Reshaping a nanobody against a Nitrospirota ATPase

The target is an ATPase from a Nitrospirota bacterium, possibly just one domain of it: MFIRLIAPESLHLGFASAGVECIPVETAQDAWPVIAESIAQPDLAILLIATTIAEPWRAELEQVQASRAFPLILEIPDLAHEPPRGADILSSLMTRFGLKV

The starting nanobody, numbered sequentially along its chain: QVQLQESGGGLVQAGGSLRLTCALSERISSFGALGWFRQPPGKEREFVASLIVRDGSTHYTDSVKGRFTISRDNAENTLYLQMNSLKTEDTAVYYCAATYIERGREAEYYLYWGQGTQVTVSS

Predicted complex (target, then binder):
Amino acid sequence: MFIRLIAPESLHLGFASAGVECIPVETAQDAWPVIAESIAQPDLAILLIATTIAEPWRAELEQVQASRAFPLILEIPDLAHEPPRGADILSSLMTRFGLKV
Amino acid sequence: QVQLQESGGGLVQAGGSLRLTCALSERISSFGALGWFRQPPGKEREFVASLIVRDGSTHYTDSVKGRFTISRDNAENTLYLQMNSLKTEDTAVYYCAATYIERGREAEYYLYWGQGTQVTVSS
């Protein structure tokens, strides 16, 4: 099982350092094919999507989550200055949603 | 899990007709677009027809316009492709597909795919 981030490249560094597979998407309009391909991956446990990329697709992402147990789909916040470390963001999200491994 | 299953393929002579059926395990009203794609022997999968669920609008690739009709039955939870005036170049494996967005002409936007049904048109 692996974790993927769909986000602008500027958000990748901390996540890539934590072992997250990072896919650059700079505009939300271009995101859906990457989202659909990710959902088709049998080993994907968690799909992280930058808020700016996810926003126009939220209704559709809710439908995906209603129809499937995996992947868990989570938005990551817009980072204005220095992004937090990806491991810290990932750990906080897992605790917030009750995901303890 | 969302499941799609095609049926109705087979061998047919040129000029003949065939109706493909796609059974969906989830209500049609849950989706934004439904579509049919095909993969001719030795070629890439290509778009055939799509239907936008909200308004029923349909789109067809040029080579099938006037011969093929995409339709649905919400009560039976079924998508159809009526294929008339079949030509040998219509020979392919046909796939039905579904997605939650209202964008149906490009395969990369589809989330769920059937296993495919073979259509063979002999001369």

All structures and effects here come from a structure prediction model, and real binding may differ.

The first mutant combines E102P, Y109K and L111D, which, according to the structural model, greatly decrease binding. In the starting design, Y109 lies against the target's W32 and P33, and L111 against its W32, A36 and I39, while E102 has no steady partner. The mutant cannot be placed with confidence, perhaps because charges now face that greasy patch. The starting design remains the running best.

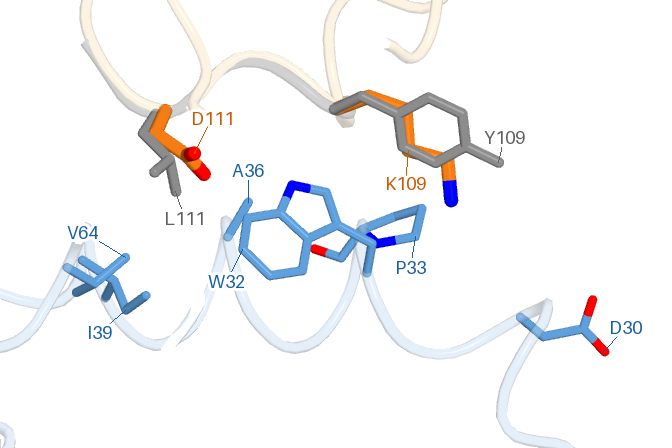
L111D and Y109K on the earlier pose near the target's W32, P33, A36 and I39, with old side chains gray, new ones orange and target residues blue. Here and below, any dashes link polar atoms that lie close in one sampled model; the text goes by what most predictions agree on, which may be fewer bonds.

Next come I101F, Y110M and L111S, which probably leave the binder holding the target less tightly. Before the change, I101 touches the target's W32, W57 and E60, and Y110 only grazes its A36. No reliable pose emerges afterward. A bulky ring at 101 may fit poorly, and serine at 111 offers little of leucine's nonpolar surface.

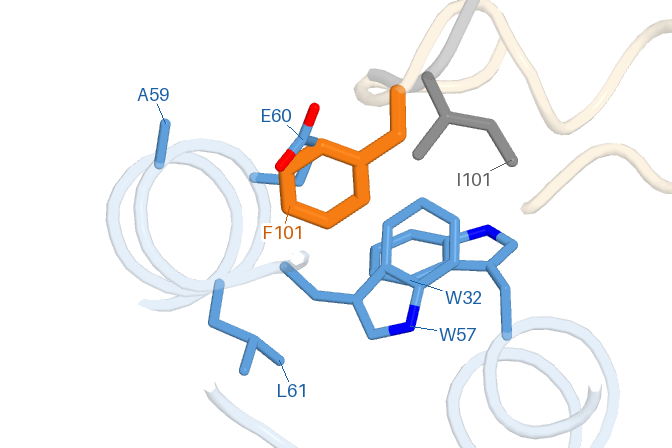
I101F on the earlier pose, beside the target's W32, W57 and E60.

The Y110E variant is predicted to be a far weaker binder than the running best, and its placement is uncertain. Losing a glancing contact with the target's A36 hardly explains so much. The tyrosine may support the binder's CDR3 loop, or a charge may be unwelcome so near a nonpolar surface.

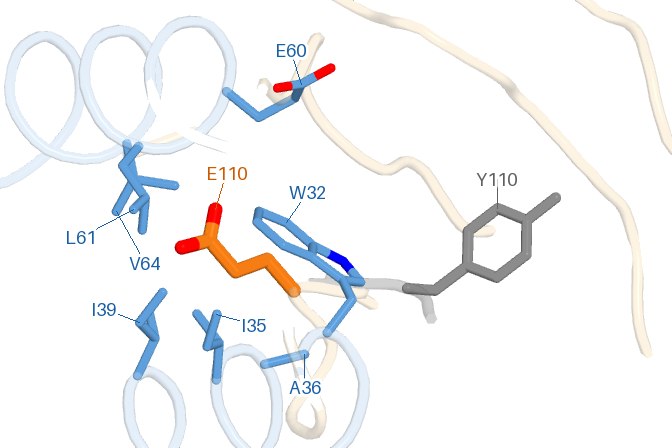
Y110E on the earlier pose, near the target's W32, A36 and I39.

Y100D, E102D and L111I together sharply decrease binding in the model. The original Y100 rests on the target's E60, Q63 and V64 and hydrogen bonds to its S67. Aspartate would give up the ring and bring a negative charge near E60, but with no dependable pose, the blame cannot be assigned.

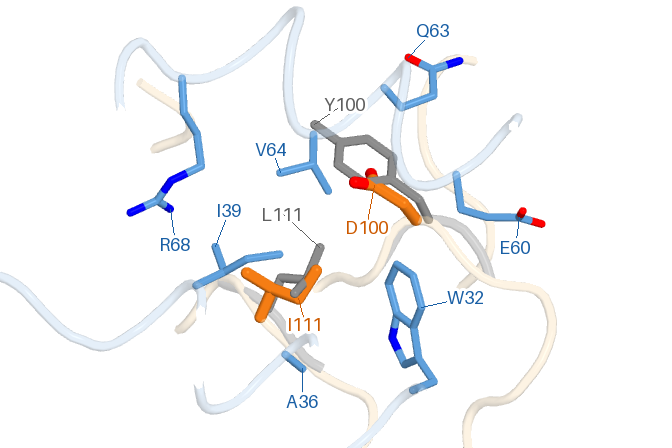
Y100D and L111I on the earlier pose, with the target's A36, I39, E60, Q63 and V64.

E102D, E108K and L111I probably leave the binder gripping more tightly. The pose shifts, and D102 hydrogen bonds to the target's Q63, including through the backbone. I111 trades the target's W32 for A40 while keeping A36 and I39, and K108 only brushes the area around P33, where glutamate sat. The binder's Y100 leaves the target's E60 and Q63 to lie against S67 and R68, hydrogen bonding to the latter. E102D and L111I also appear in the previous mutant, so their surroundings seem to matter. This becomes the running best.

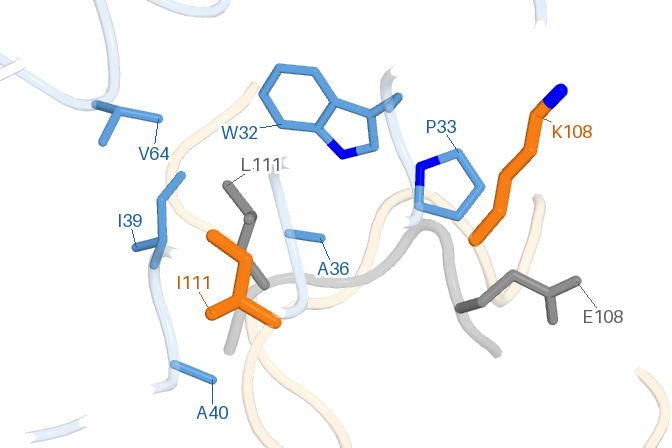
L111I and E108K beside the target's W32, P33, A36, I39 and A40.

The Y109F variant is a stronger predicted binder than the running best, and replaces it. The ring keeps its contacts with the target's W32 and W57 and adds E60, although the binder's I101 loses touch with Q63. Removing the hydroxyl plausibly lets the ring settle against the tryptophans without burying a polar group.

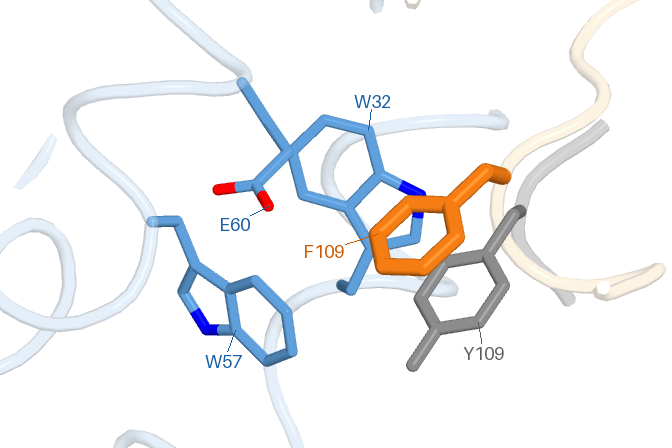
Y109F with the target's W32, W57 and E60.

According to the model, Y100E, K108Y and I111R strongly decrease binding. In the running best, Y100 covers the target's V64, S67 and R68, K108 makes a backbone hydrogen bond with W32, and I111 sits on I39 and A40. The model finds no convincing arrangement for the mutant. A long, charged arginine seems a poor match for the nonpolar site at 111, though any of the mutations could contribute.

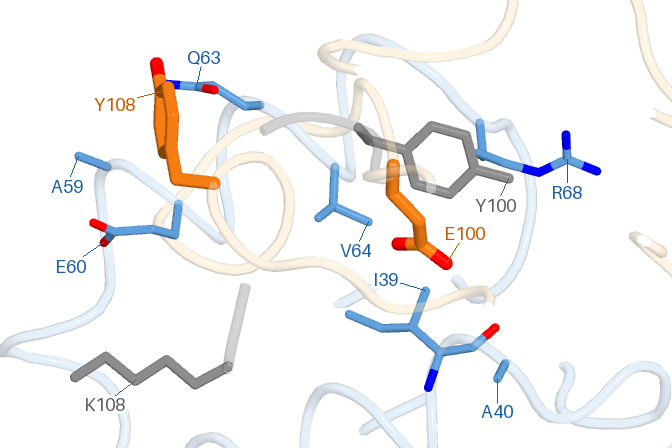
Y100E and K108Y on the earlier pose, with the target's E60, Q63, V64 and R68.

Y100H, D102S and R103G probably leave the binder much more loosely attached. Histidine keeps tyrosine's neighbors but moves its hydrogen bond from the target's R68 to S67, and S102 still bonds to Q63. The clearest loss is the salt bridge between the binder's R103 and the target's E60. Glycine cannot replace it and may also make the loop floppier.

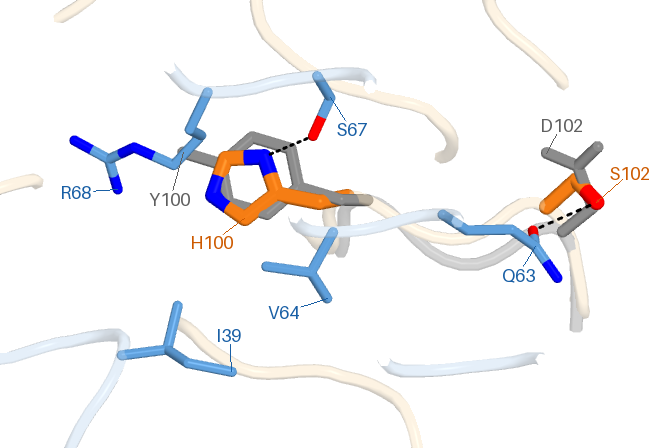
Y100H and D102S near the target's Q63, V64, S67 and R68.

The variant with R103P, I111T and Y112P is expected to bind far more weakly than the running best. It removes the charge paired with the target's E60, makes the side chain on I39 and A40 more polar, and takes away the ring that touches A40. The prolines may also distort the loop, and the pose is left unresolved.

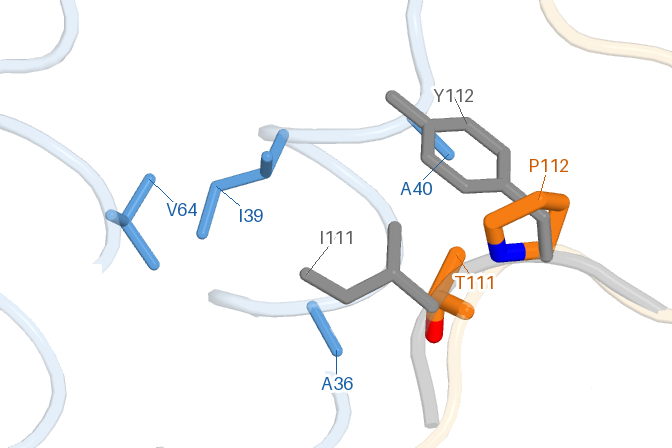
I111T and Y112P on the earlier pose, near the target's A36, I39 and A40.

In the model, Y100W, D102S and F109L markedly decrease binding, and no trustworthy complex forms. Tryptophan may be too large for tyrosine's place by the target's V64, S67 and R68, while leucine lacks the flat face that F109 presents to W32 and W57. What becomes of the binder's bond from 102 to the target's Q63 is unknown.

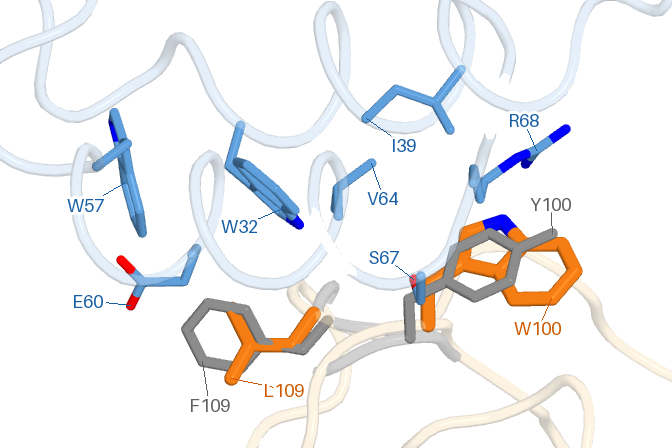
Y100W and F109L with the target's W32, W57, V64, S67 and R68.

G104P probably leaves the binder holding on more tightly, and it joins the running best. Neither residue makes steady contact with the target, so contacts do not explain the gain. Proline restricts the backbone far more than glycine and may hold CDR3 in a useful shape.

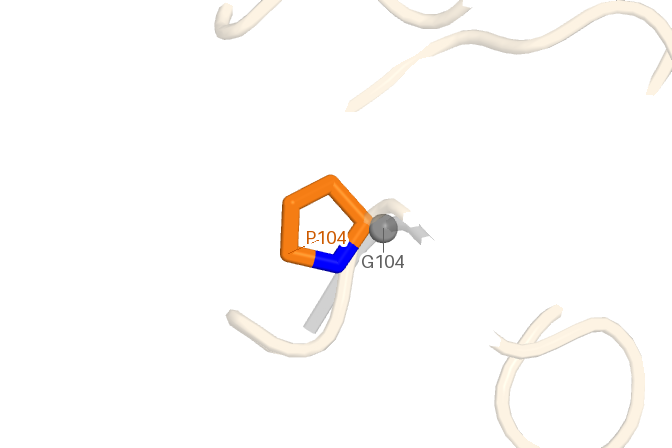
G104P, with no target residue close enough to draw.

The F31L, F109Y and I111L variant is a much weaker binder than the running best in the prediction, with no settled pose. F31, in CDR1, has no steady contact to lose. The other mutations restore starting residues where F109 meets the target's W32, W57 and E60 and I111 meets its A36, I39 and A40. The shifted interface may no longer suit them.

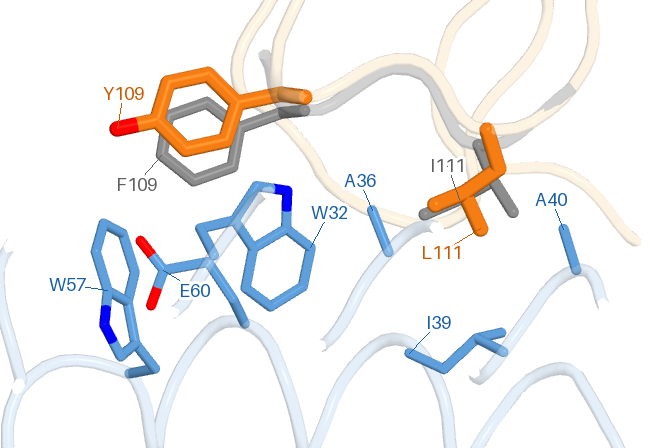
I111L and F109Y near the target's W32, A36, I39, A40, W57 and E60.

According to the structural model, I52R, Y100D and E106D increase binding, and all are carried forward. Positions 52 and 106 have no lasting target contact before or after. D100 keeps tyrosine's contacts with the target's V64, S67 and R68, and forms a salt bridge with R68 in place of a hydrogen bond. The binder's V2 now touches R68 too, and its S30 hydrogen bonds to S67 and R68, while K108 stops leaning on W32. Y100D was part of a much weaker mutant earlier, when 100 sat by the target's E60. The move toward R68 may be what makes an acid suitable, though Y100D is not tested alone.

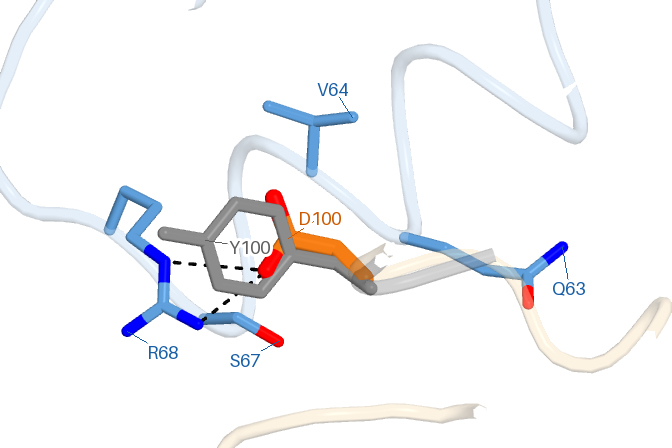
Y100D with the target's Q63, V64, S67 and R68.

E26D probably leaves the binder holding about as tightly as before, so the running best stands. Glutamate only skims the target's R68, whereas aspartate forms a salt bridge with it. That may add little because the binder's D100 already pairs with this arginine.

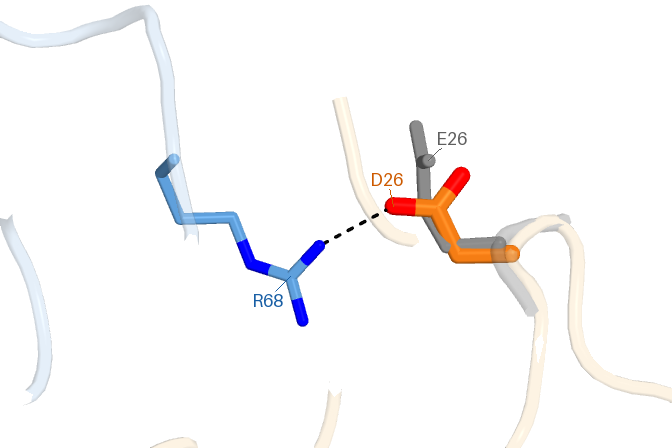
E26D beside the target's R68.

The S30K, R103T and F109L variant is predicted to be far weaker than the running best. K30 loses serine's hydrogen bonds and brings a positive charge near the target's R68. T103 gives up the salt bridge to the target's E60, and L109 keeps W32 and E60 but loses W57. The binder's V2 and F31 also leave R68, and new polar contacts from its E26, D100 and Y112 apparently fail to compensate.

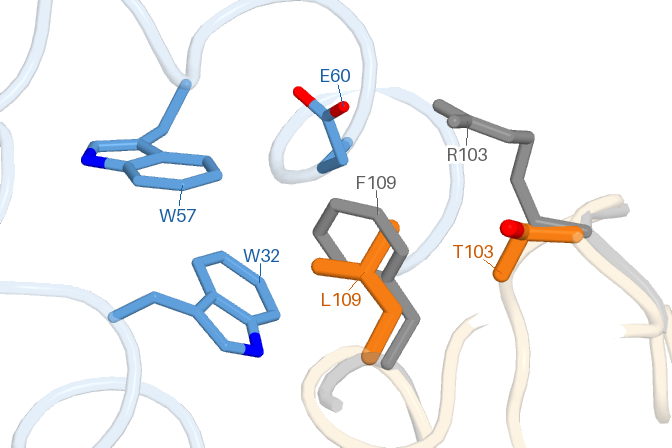
F109L and R103T near the target's W32, W57 and E60.

In the model, R103K leaves binding essentially unaffected, and the running best keeps arginine. Lysine makes the same salt bridge with the target's E60, which suggests that positive charge matters more here than the exact side chain.

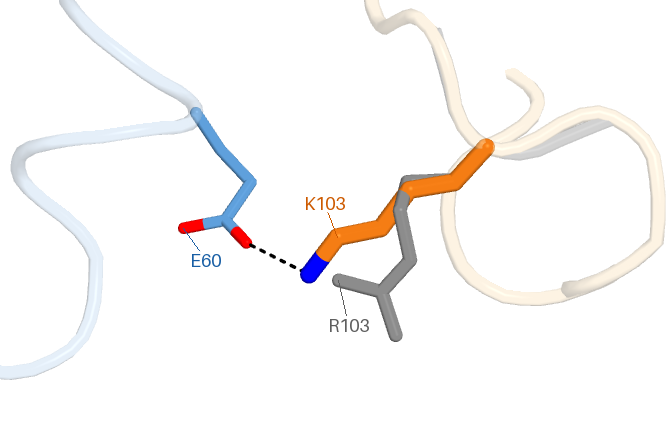
R103K with the target's E60.

K108G, F109Y and I111L probably leave the binder bound far less tightly. It lands in a different pose altogether. Y109 leaves the target's W32, W57 and E60 for L74, L93 and R96, L111 moves to D88 and S92, and G108 loses the backbone bond to W32. This is another large drop with tyrosine and leucine restored together, hinting that the original site now prefers F109 and I111.

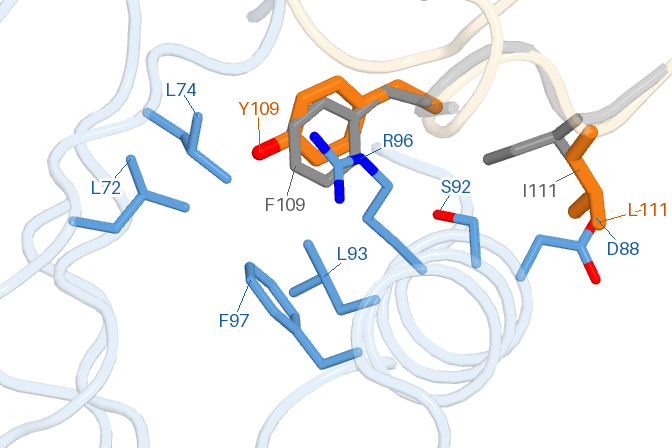
F109Y and I111L near the target's L74, D88, S92, L93 and R96, with the old binder laid onto the new pose.

The F31L, D100N and I111W variant is expected to be a much weaker binder than the running best, and its position is unclear. It removes both a ring and a negative charge from beside the target's R68. Tryptophan may also overfill the spot on the target's W32, A36, I39 and A40 that isoleucine occupies.

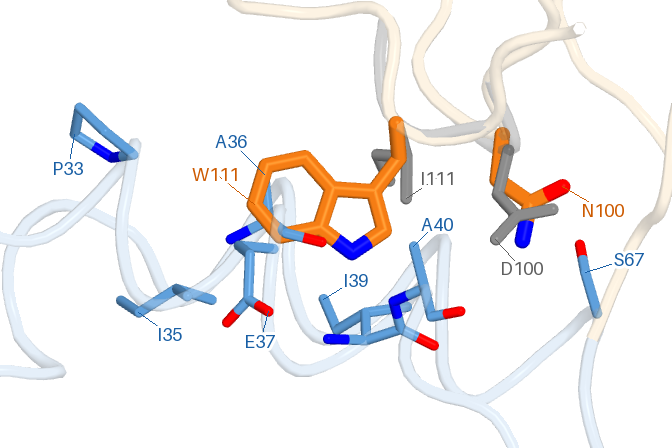
I111W and D100N on the earlier pose, with the target's A36, I39, A40 and S67.

According to the model, D100N alone decreases binding. Asparagine hydrogen bonds to the target's S67 but loses V64 and the salt bridge to R68, and the binder's V2 and S30 lose their contacts there too. The binder's E26 pairs with R68 instead and its K108 settles against W32 and W57, without making up the difference. Since asparagine is nearly aspartate's size, the charge probably anchors this corner.

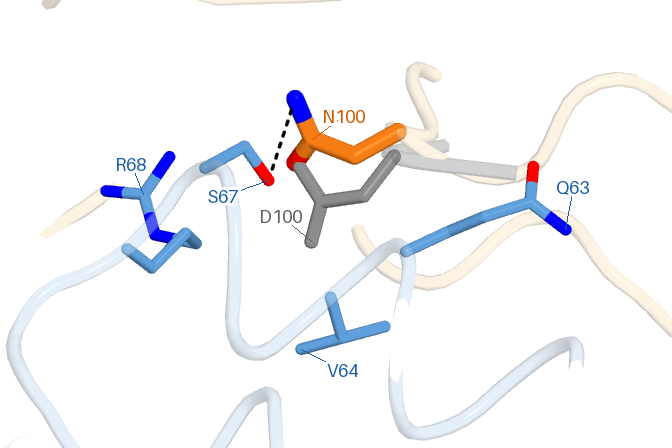
D100N with the target's Q63, V64, S67 and R68.

The best design overall carries I52R, Y100D, E102D, G104P, E106D, E108K, Y109F and L111I. It has a confidently modelled interface and is predicted to bind far better than the start: QVQLQESGGGLVQAGGSLRLTCALSERISSFGALGWFRQPPGKEREFVASLRVRDGSTHYTDSVKGRFTISRDNAENTLYLQMNSLKTEDTAVYYCAATDIDRPRDAKFYIYWGQGTQVTVSS

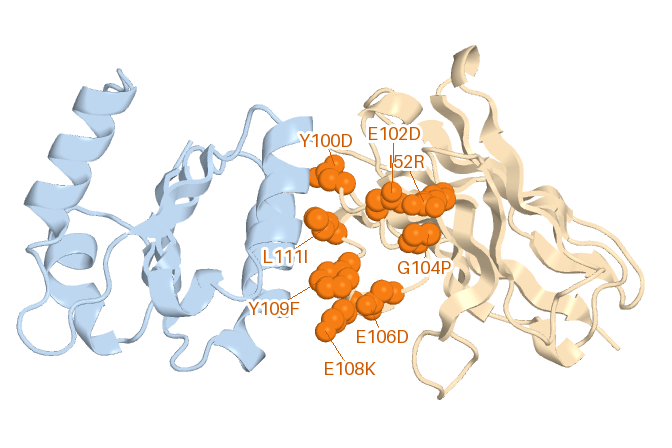
The final complex, with the target pale blue, the binder pale orange and side chains that differ from the start as orange spheres.

For this target, the predictions favor a CDR3 with a nonpolar center and matched charges around it. The center uses phenylalanine at 109 against the target's W32 and W57, isoleucine at 101 on W32 and V64, and isoleucine at 111 with Y112 along the helix bearing I39 and A40. Around it, they favor arginine or lysine at 103 for the target's E60 and, in this pose, aspartate at 100 for its R68, with the binder's S30 and F31 alongside. Backbone hydrogen bonds link the binder's 102 and 108 to the target's Q63 and W32, and proline is preferred to glycine at 104.

The predictions argue against glutamate at 110, neutralizing D100 and restoring the hydroxyl at 109. Charged, polar or oversized residues at 111 and loss of the charge at 103 also look unfavorable, though that evidence comes only from combined mutations.